User: The target is a putative AraC-family transcriptional regulator from Gammaproteobacteria.

Target sequence: MTASLIQAGHFHAATSQPLRNVLIYAPTIIWVAQGEKRLWWHEETLNYTESDWLVSPASHYLTFVNEPTQLPFHSRTLTFLTPPPSDWVIESEQQKDNNTMRIKVTPTLAFCFETLFEMANSGLTREAQKQFLYGFYAELKQAGALHKLFPHQTTEIKEKLAQYLNVNPGHDHKVETVAEHFFMSRATLNRKLAAENTTFRQVLTNVRMVYALGLMQQSRSQLSVALSCGYQSETRFANRFKQTFGITPKEYVRTL

Starting binder sequence: DPEEVQRMLAFLKGMAQAFLPNLLQQVSSVPGDDELDALLREAAEAVSRLMSVKPPDSFEEVRRWRTRLLRLFFRAAAELREAQRRR

This is the structural model for those sequences.
């Protein structure tokens, strides 16, 4: 099993597609190609089309609606599983850009995104992928935007946990085994997560539900998706999906 | 915008200069393979030509270079992974 440096996603909607509480488990760029994404964020409504990226650091939960126009909604995502050098983030912050959820798309940034999007799952070695990735981080730093994805603050344990679980979301993860991976007891891991206002089970559930969104874009059967997410029952999967996102899996599939 | 074209080209040149030597270093650890060798020679020739490219008038010319290089790099990397698996 080879850990990816980035993950690329492709999302579409033929009708209005509202989703609540979508976990950003690692820093993510979302680029709308067609239609509009409307995000509710800190008492504001933010709209995204092709001219600006929606950007988020890890551990945010996004509530949004994807709206088609005359044509279906389409977006692409890049999720970054390998951070830049920390001094590059500090340098980026010197430029005092206060818009934390948005990057204006320039031709150079578009070119870099497209290159990384094609590179994802390309069969390149990790070392080779890193060269593409660091080139993009350098361009984001030059644009004063790198810190919008990678704030220089200490990474929370819930973020590390979500990224660890995302390697194989459907696996039967035991808290004891995962805690050992982080060099701590189960009790210590649970205590640290509680201090961050979450639990092991809650993080695992959210990782699995976000994984399900991507799988369902691929026209897979709902039983197949449920099994891939570690659920033996479609009913339990569907209930958790609705509880998480505010719509059922069937309602989500109807928007596709 | 000539500055954007120049930055796009510089990004592509920098990536290619870092990628090809990294790939060639890994090839030394696997048995010879005629298809892999041919792809590596083709990639090296493409990178060599890229390094002498002057900023063109259009983004599309830089995008065509990207398409060509990524195709060669992805094919070579896939063949290398297959050779490593058979080892």
């Amino acid at each position: 099993m080879t850990a990816s440096l980035i993950q690329a996603g492709h999302f579409h909607a033929a009708t209005s597609q509202p989703l609540r509480n979508v976990l950003i488990y690692a820093p993510t760029i979302i680029w709308v190609a067609q239609g509009e994404k409307r995000l509710w964020w800190h008492e504001e409504t933010l709209n995204y089309t092709e001219s600006d990226w929606l950007v988020s650091p890890a551990s945010h939960y996004l509530t949004f609606v994807n709206e088609p126009t005359q044509l279906p909604f389409h977006s692409r995502t890049l999720t970054f599983l390998t951070p830049p050098p920390s001094d590059w983030v500090i340098e980026s912050e010197q430029q005092k850009d206060n818009n934390t959820m948005r990057i204006k798309v320039t031709p150079t940034l578009a070119f870099c995104f497209e290159t990384l999007f094609e590179m994802a799952n390309s069969g390149l070695t990790r070392e080779a992928q890193k060269q593409f990735l660091y080139g993009f981080y350098a361009e984001l730093k030059q644009a004063g935007a790198l810190h919008k994805l990678f704030p220089h603050q200490t990474t929370e344990i819930k973020e590390k946990l979500a990224q660890y679980l995302n390697v194989n979301p459907g696996h039967d993860h035991k808290v004891e085994t995962v805690a050992e991976h982080f060099f701590m007891s189960r009790a210590t891991l649970n205590r640290k997560l509680a201090a961050e206002n979450t639990t092991f089970r809650q993080v695992l559930t959210n990782v699995r539900m976000v994984y399900a969104l991507g799988l369902m874009q691929q026209s897979r059967s709902q039983l197949s998706v449920a099994l891939s997410c570690g659920y033996q029952s479609e009913t339990r999967f569907a209930n958790r999906f609705k509880q998480t996102f505010g719509i059922t899996p069937k309602e989500y599939v109807r928007t596709l | 915008d000539p500055e954007e074209v120049q930055r796009m080209l510089a990004f592509l040149k920098g990536m290619a200069q870092a990628f090809l030597p990294n790939l060639l270093q890994q090839v030394s650890s696997v048995p010879g393979d005629d298809e892999l060798d041919a792809l590596l020679r083709e990639a090296a020739e493409a990178v060599s030509r890229l390094m002498s490219v002057k900023p063109p008038d259009s983004f599309e010319e830089v995008r065509r270079w990207r398409t060509r290089l990524l195709r060669l790099f992805f094919r070579a990397a896939a063949e290398l992974r297959e050779a490593q698996r058979r080892r």

Expert: All structures and binding outcomes here are computed predictions, not experimental measurements.

User: Round 1 changes the binder's Q to N at position 26 and F to W at position 59. Any binding penalty?

Expert: Yes, a large predicted penalty. In the template, the best design so far, Q26 on helix 1 grazes target T125, and F59 on helix 3 rests against target P107. The variant has no reliable modelled placement. Tryptophan may be too bulky there, but the mutations aren't tested separately.

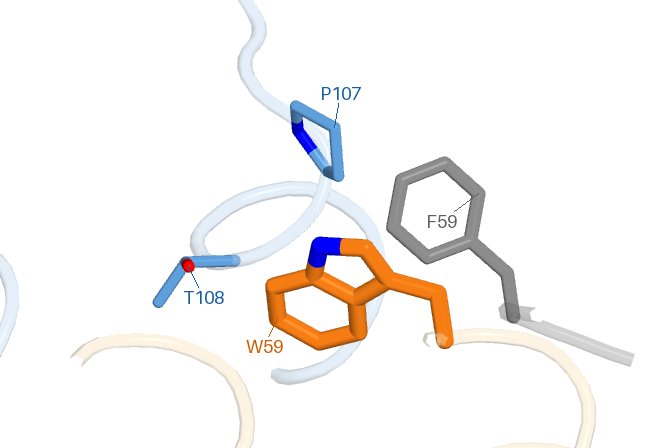
F to W at position 59 beside target P107 and T108, with the old side chain gray, the new one orange and target residues blue. Throughout, dashed lines are the polar contacts of just the one model drawn; a bond that most other predictions lack is treated as absent in the text.

User: Are R to Q at position 7 and F to I at position 19 together expected to enhance or reduce affinity?

Expert: Expected to reduce it sharply. On helix 1, Q7 still touches target T108 and adds a hydrogen bond. F19 spans target L124, A128 and F132, whereas I19 reaches only F132. Lost hydrophobic coverage is a plausible cause, though position 7 may contribute.

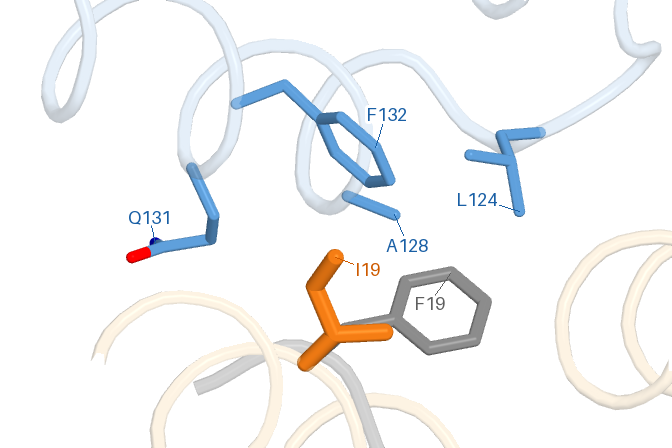
F to I at position 19, with target L124, A128, Q131 and F132.

User: Say what R to N at position 63 does to the interaction.

Expert: It loosens the predicted interaction. This helix 3 position still contacts target F111, but binder R66 loses its salt bridge to target E114 and hydrogen bond to T115, and binder F74 leaves target L124. A new hydrogen bond from binder R81 to target S122's backbone apparently can't compensate. The longer arginine may help position its neighbors.

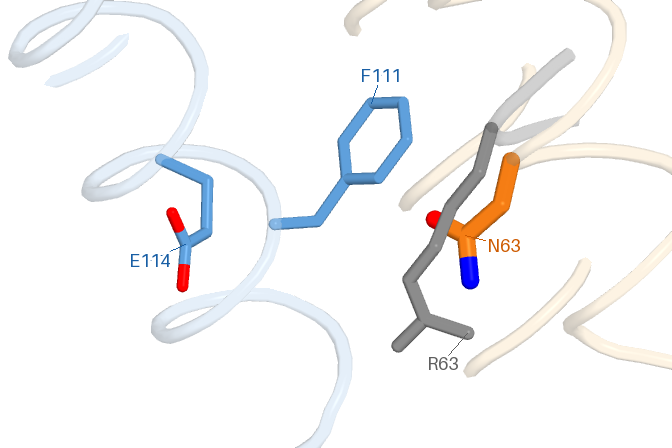
R to N at position 63, with target F111 and E114.

User: Suppose M to L at position 8 were present. Would this be a poorer binder?

Expert: Yes, a much poorer one in the predictions. M8 on helix 1 nestles against target P107, T108 and F111, while the leucine variant finds no dependable binding arrangement. Both residues are hydrophobic, so the site probably favors methionine's flexible, unbranched shape.

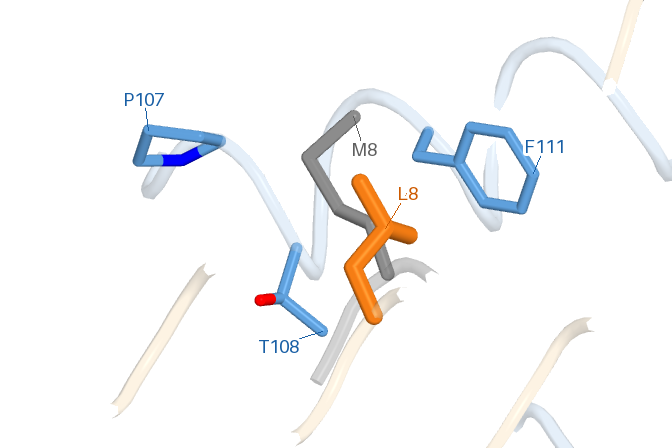
M to L at position 8, with target P107, T108 and F111.

User: True or false: with R to Y at position 66 and F to H at position 74, the variant binds less tightly than the template.

Expert: True, it is predicted to bind far less tightly. On helix 3, R66 forms a salt bridge with target E114 and hydrogen bonds with T115 and the F111 backbone. F74 covers target E118, M119, S122 and L124. The variant's position is uncertain; losing either the charge or the nonpolar ring could be responsible.

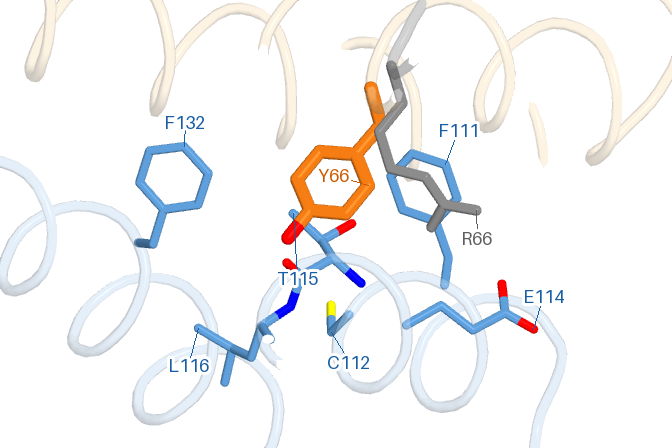
R to Y at position 66, overlaid on the template's pose, with target F111, C112, E114, T115, L116 and F132.

User: Any binding penalty from M to A at position 15?

Expert: None; it's a predicted bonus, and this becomes the template. Alanine on helix 1 keeps methionine's contact with target F132. Binder F73 now reaches F132 too, although binder R81 slips off target G123. The smaller side chain may make room for the aromatic rings to meet.

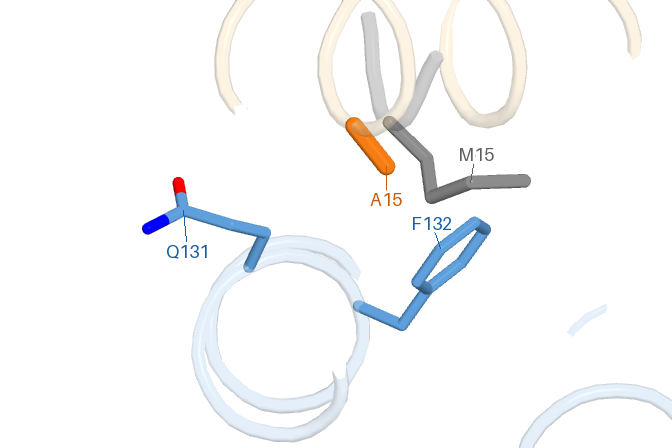
M to A at position 15, with target Q131 and F132.

User: Should F to V at position 11 with R to T at position 81 enhance or reduce affinity?

Expert: They are expected to reduce it greatly. F11 on helix 1 sits among target F111, C112, T115 and G135, while R81 on helix 3 only brushes target G123. No convincing complex emerges. Valine likely underfills the ring's space, though its effect isn't isolated.

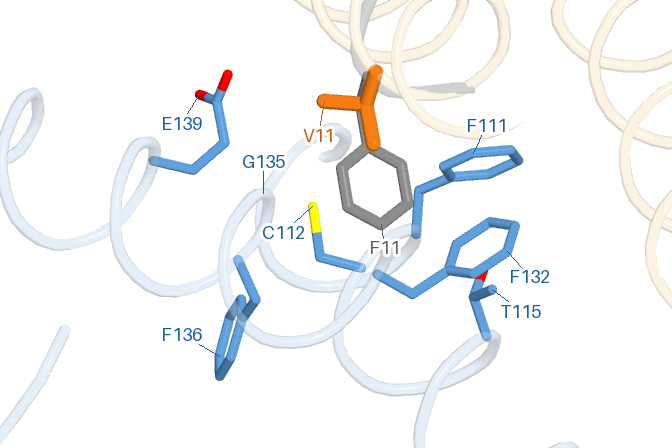
F to V at position 11, overlaid on the template's pose, with target F111, C112, T115, F132, G135, F136 and E139.

User: What do F to H at position 11 and N to Q at position 22 do to the interaction?

Expert: They loosen it severely in the prediction, leaving no trustworthy placement. N22 on helix 1 hardly meets target Q131, so suspicion falls on position 11. Histidine keeps a ring, but a smaller, polar one that may suit this largely nonpolar patch poorly.

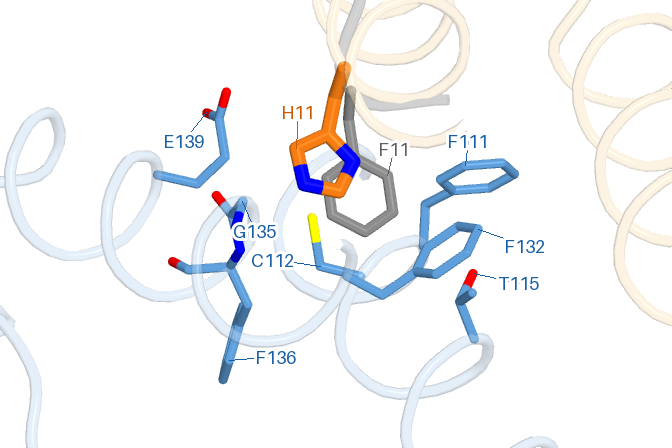
F to H at position 11, overlaid on the template's pose, with target F111, C112, T115, F132, G135, F136 and E139.

User: Suppose we had R to H at position 7 and F to L at position 73. A poorer binder?

Expert: Yes, a far poorer one is predicted. In this template, R7 touches target T108 and forms a salt bridge with E139, while F73 on helix 3 meets target F132. The variant can't be placed with confidence. Histidine, shorter and mostly uncharged, probably can't maintain the bridge, but either mutation could matter.

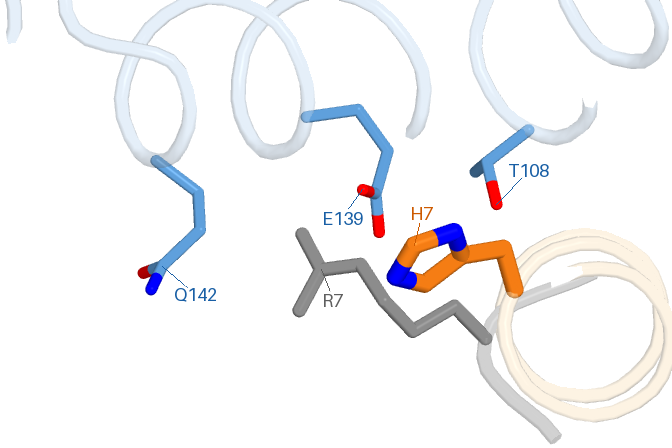
R to H at position 7, overlaid on the template's pose, with target T108, E139 and Q142.

User: True or false: Q to R at position 6 with N to V at position 22 binds less tightly than the template.

Expert: False; it is predicted to bind more tightly, and both mutations carry forward. Position 6 on helix 1 makes no lasting target contact either way. V22 settles against target E127 and Q131, where asparagine only skimmed Q131, and binder R81 regains target G123. Valine may suit those side chains' carbon stems, though R6 could help indirectly.

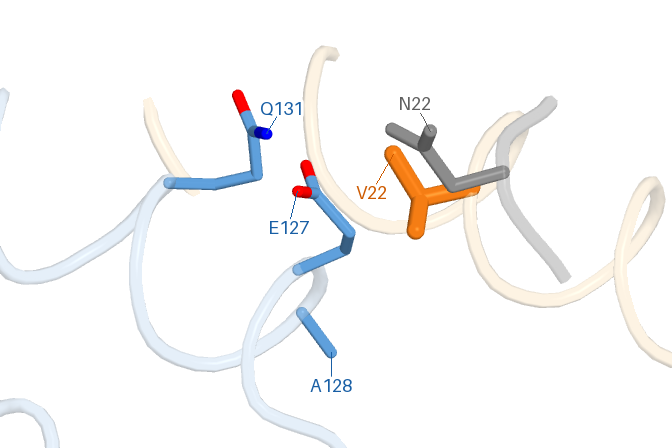
N to V at position 22, with target E127, A128 and Q131.

User: Any binding penalty from A to G at position 18 and Q to E at position 26?

Expert: None; the pair brings a predicted bonus and joins the template. On helix 1, G18 has less contact with target Q131 than alanine does. E26 keeps the packing and hydrogen bond that Q26 makes with target T125 in the preceding template. Binder F19 loses target F132, and binder L70 loses target E118. These contacts don't explain the gain.

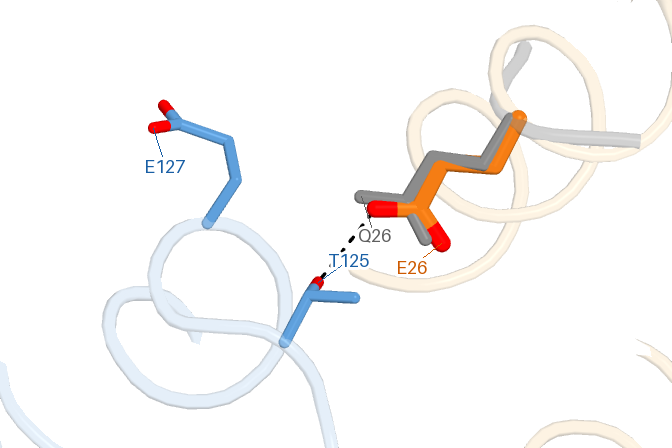
Q to E at position 26, with target T125 and E127.

User: Are E to N at position 4 and F to L at position 73 expected to enhance or reduce affinity?

Expert: Expected to do neither, so the template stays. N4 on helix 1 preserves glutamate's contact with target P107 and hydrogen bonds to T108, and L73 still meets target F132. Binder F11 gains target F132 and binder L70 gains target T115 and E118, while binder M8 loses target P107. Leucine's tolerance here points toward H7 as the problem in round 9, although the templates differ.

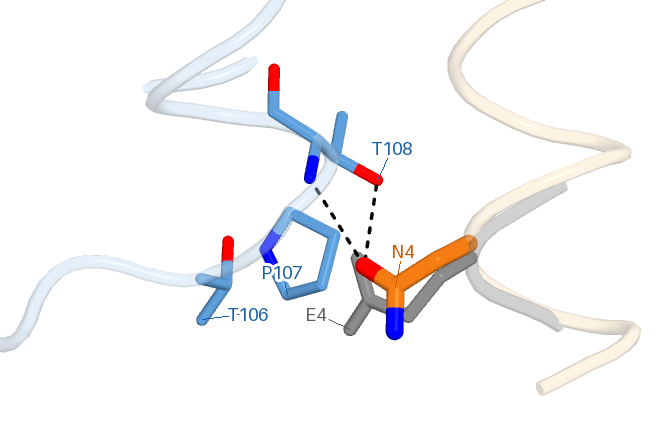
E to N at position 4, with target T106, P107 and T108.

User: Say what F to M at position 11 and R to Q at position 63 do to the interaction.

Expert: They greatly loosen the predicted interaction. F11 and R63 both contact target F111, and replacing them leaves no well-defined complex. Methionine is hydrophobic but lacks the flat ring, and glutamine shortens position 63, as asparagine does in round 3. Both may contribute.

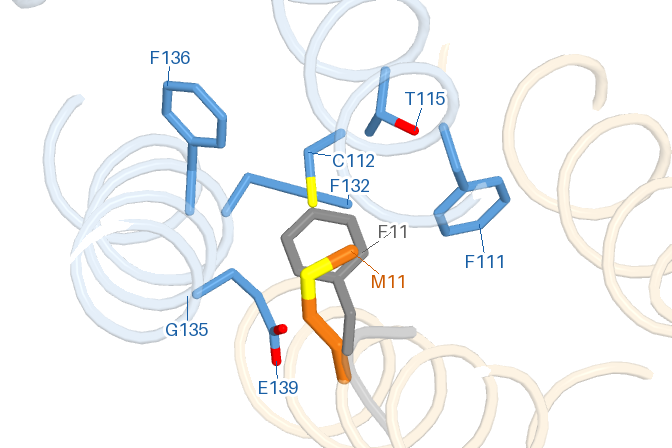
F to M at position 11, overlaid on the template's pose, with target F111, C112, T115, F132, G135, F136 and E139.

User: Suppose R to M at position 63 and L to F at position 70 were present. Would binding be poorer?

Expert: Yes, predicted binding is much poorer. M63 still touches target F111. On helix 3, F70 adds target T115 and E118 to leucine's F132 contact, and binder F11 gains F132. However, binder V22 loses target A128, binder F59 loses target P107, and binder R66 loses its hydrogen bond to target F111's backbone. The larger ring may displace the binder, or the missing arginine may unsettle R66.

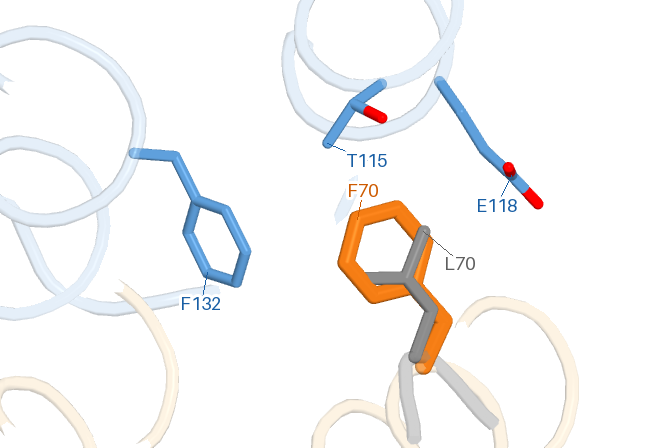
L to F at position 70, with target T115, E118 and F132.

User: True or false: V to T at position 62 with R to E at position 66 binds less tightly than the template.

Expert: True, far less tightly by prediction, with no credible placement. V62 on helix 3 lies against target F111, so threonine brings a hydroxyl to a nonpolar contact. E66 would put a negative charge near target E114, plausibly turning attraction into repulsion. Their separate effects are unknown.

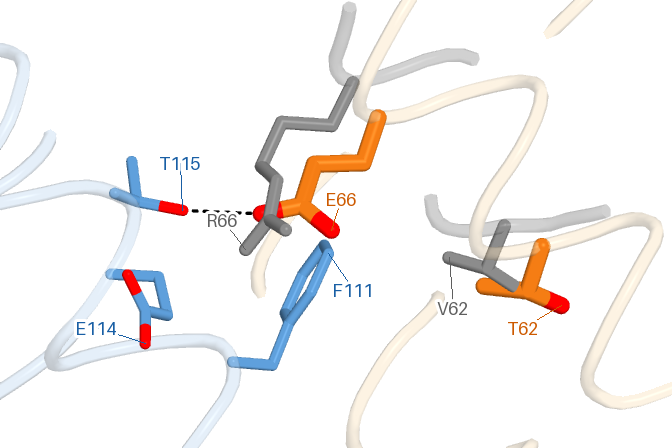
R to E at position 66 and V to T at position 62, overlaid on the template's pose, with target F111, E114 and T115.

User: Which design is best overall, and what does this target want?

Expert: The round 11 design, which has a confidently modelled interface and is predicted to bind far better than the start. It carries R6, A15, G18, V22 and E26.

Its sequence is: DPEEVRRMLAFLKGAAQGFLPVLLQEVSSVPGDDELDALLREAAEAVSRLMSVKPPDSFEEVRRWRTRLLRLFFRAAAELREAQRRR

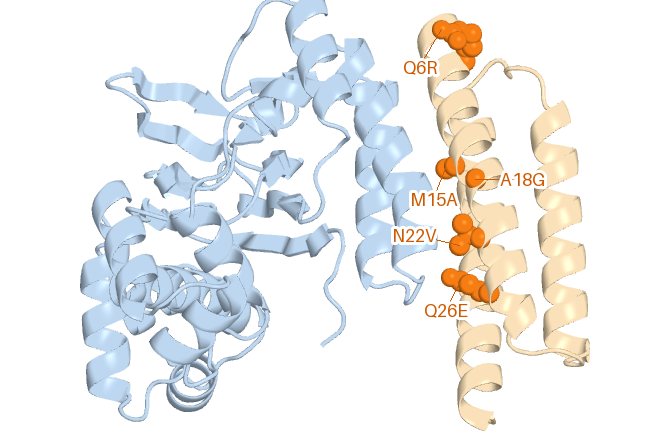
The whole final complex, with the target pale blue, the binder pale orange and side chains that differ from the start as orange spheres.

The predictions favor hydrophobic coverage from binder helices 1 and 3. M8, F11, L12 and V62 surround target F111, and F59 meets target P107. Small A15, L70 and either phenylalanine or leucine at 73 meet target F132, while aromatic F19 and F74 cover target L124.

Around this core, they favor binder R7 and R66 opposite target E139 and E114, arginine at 63, and valine at 22 against target E127 and Q131. Hydrogen-bonding side chains at binder positions 4 and 26 engage target T108 and T125.

They disfavor leucine at 8 and asparagine at 63, each tested alone. Paired mutations also argue, less directly, against replacing F11, F19, R7 or R66, or enlarging F59 or L70.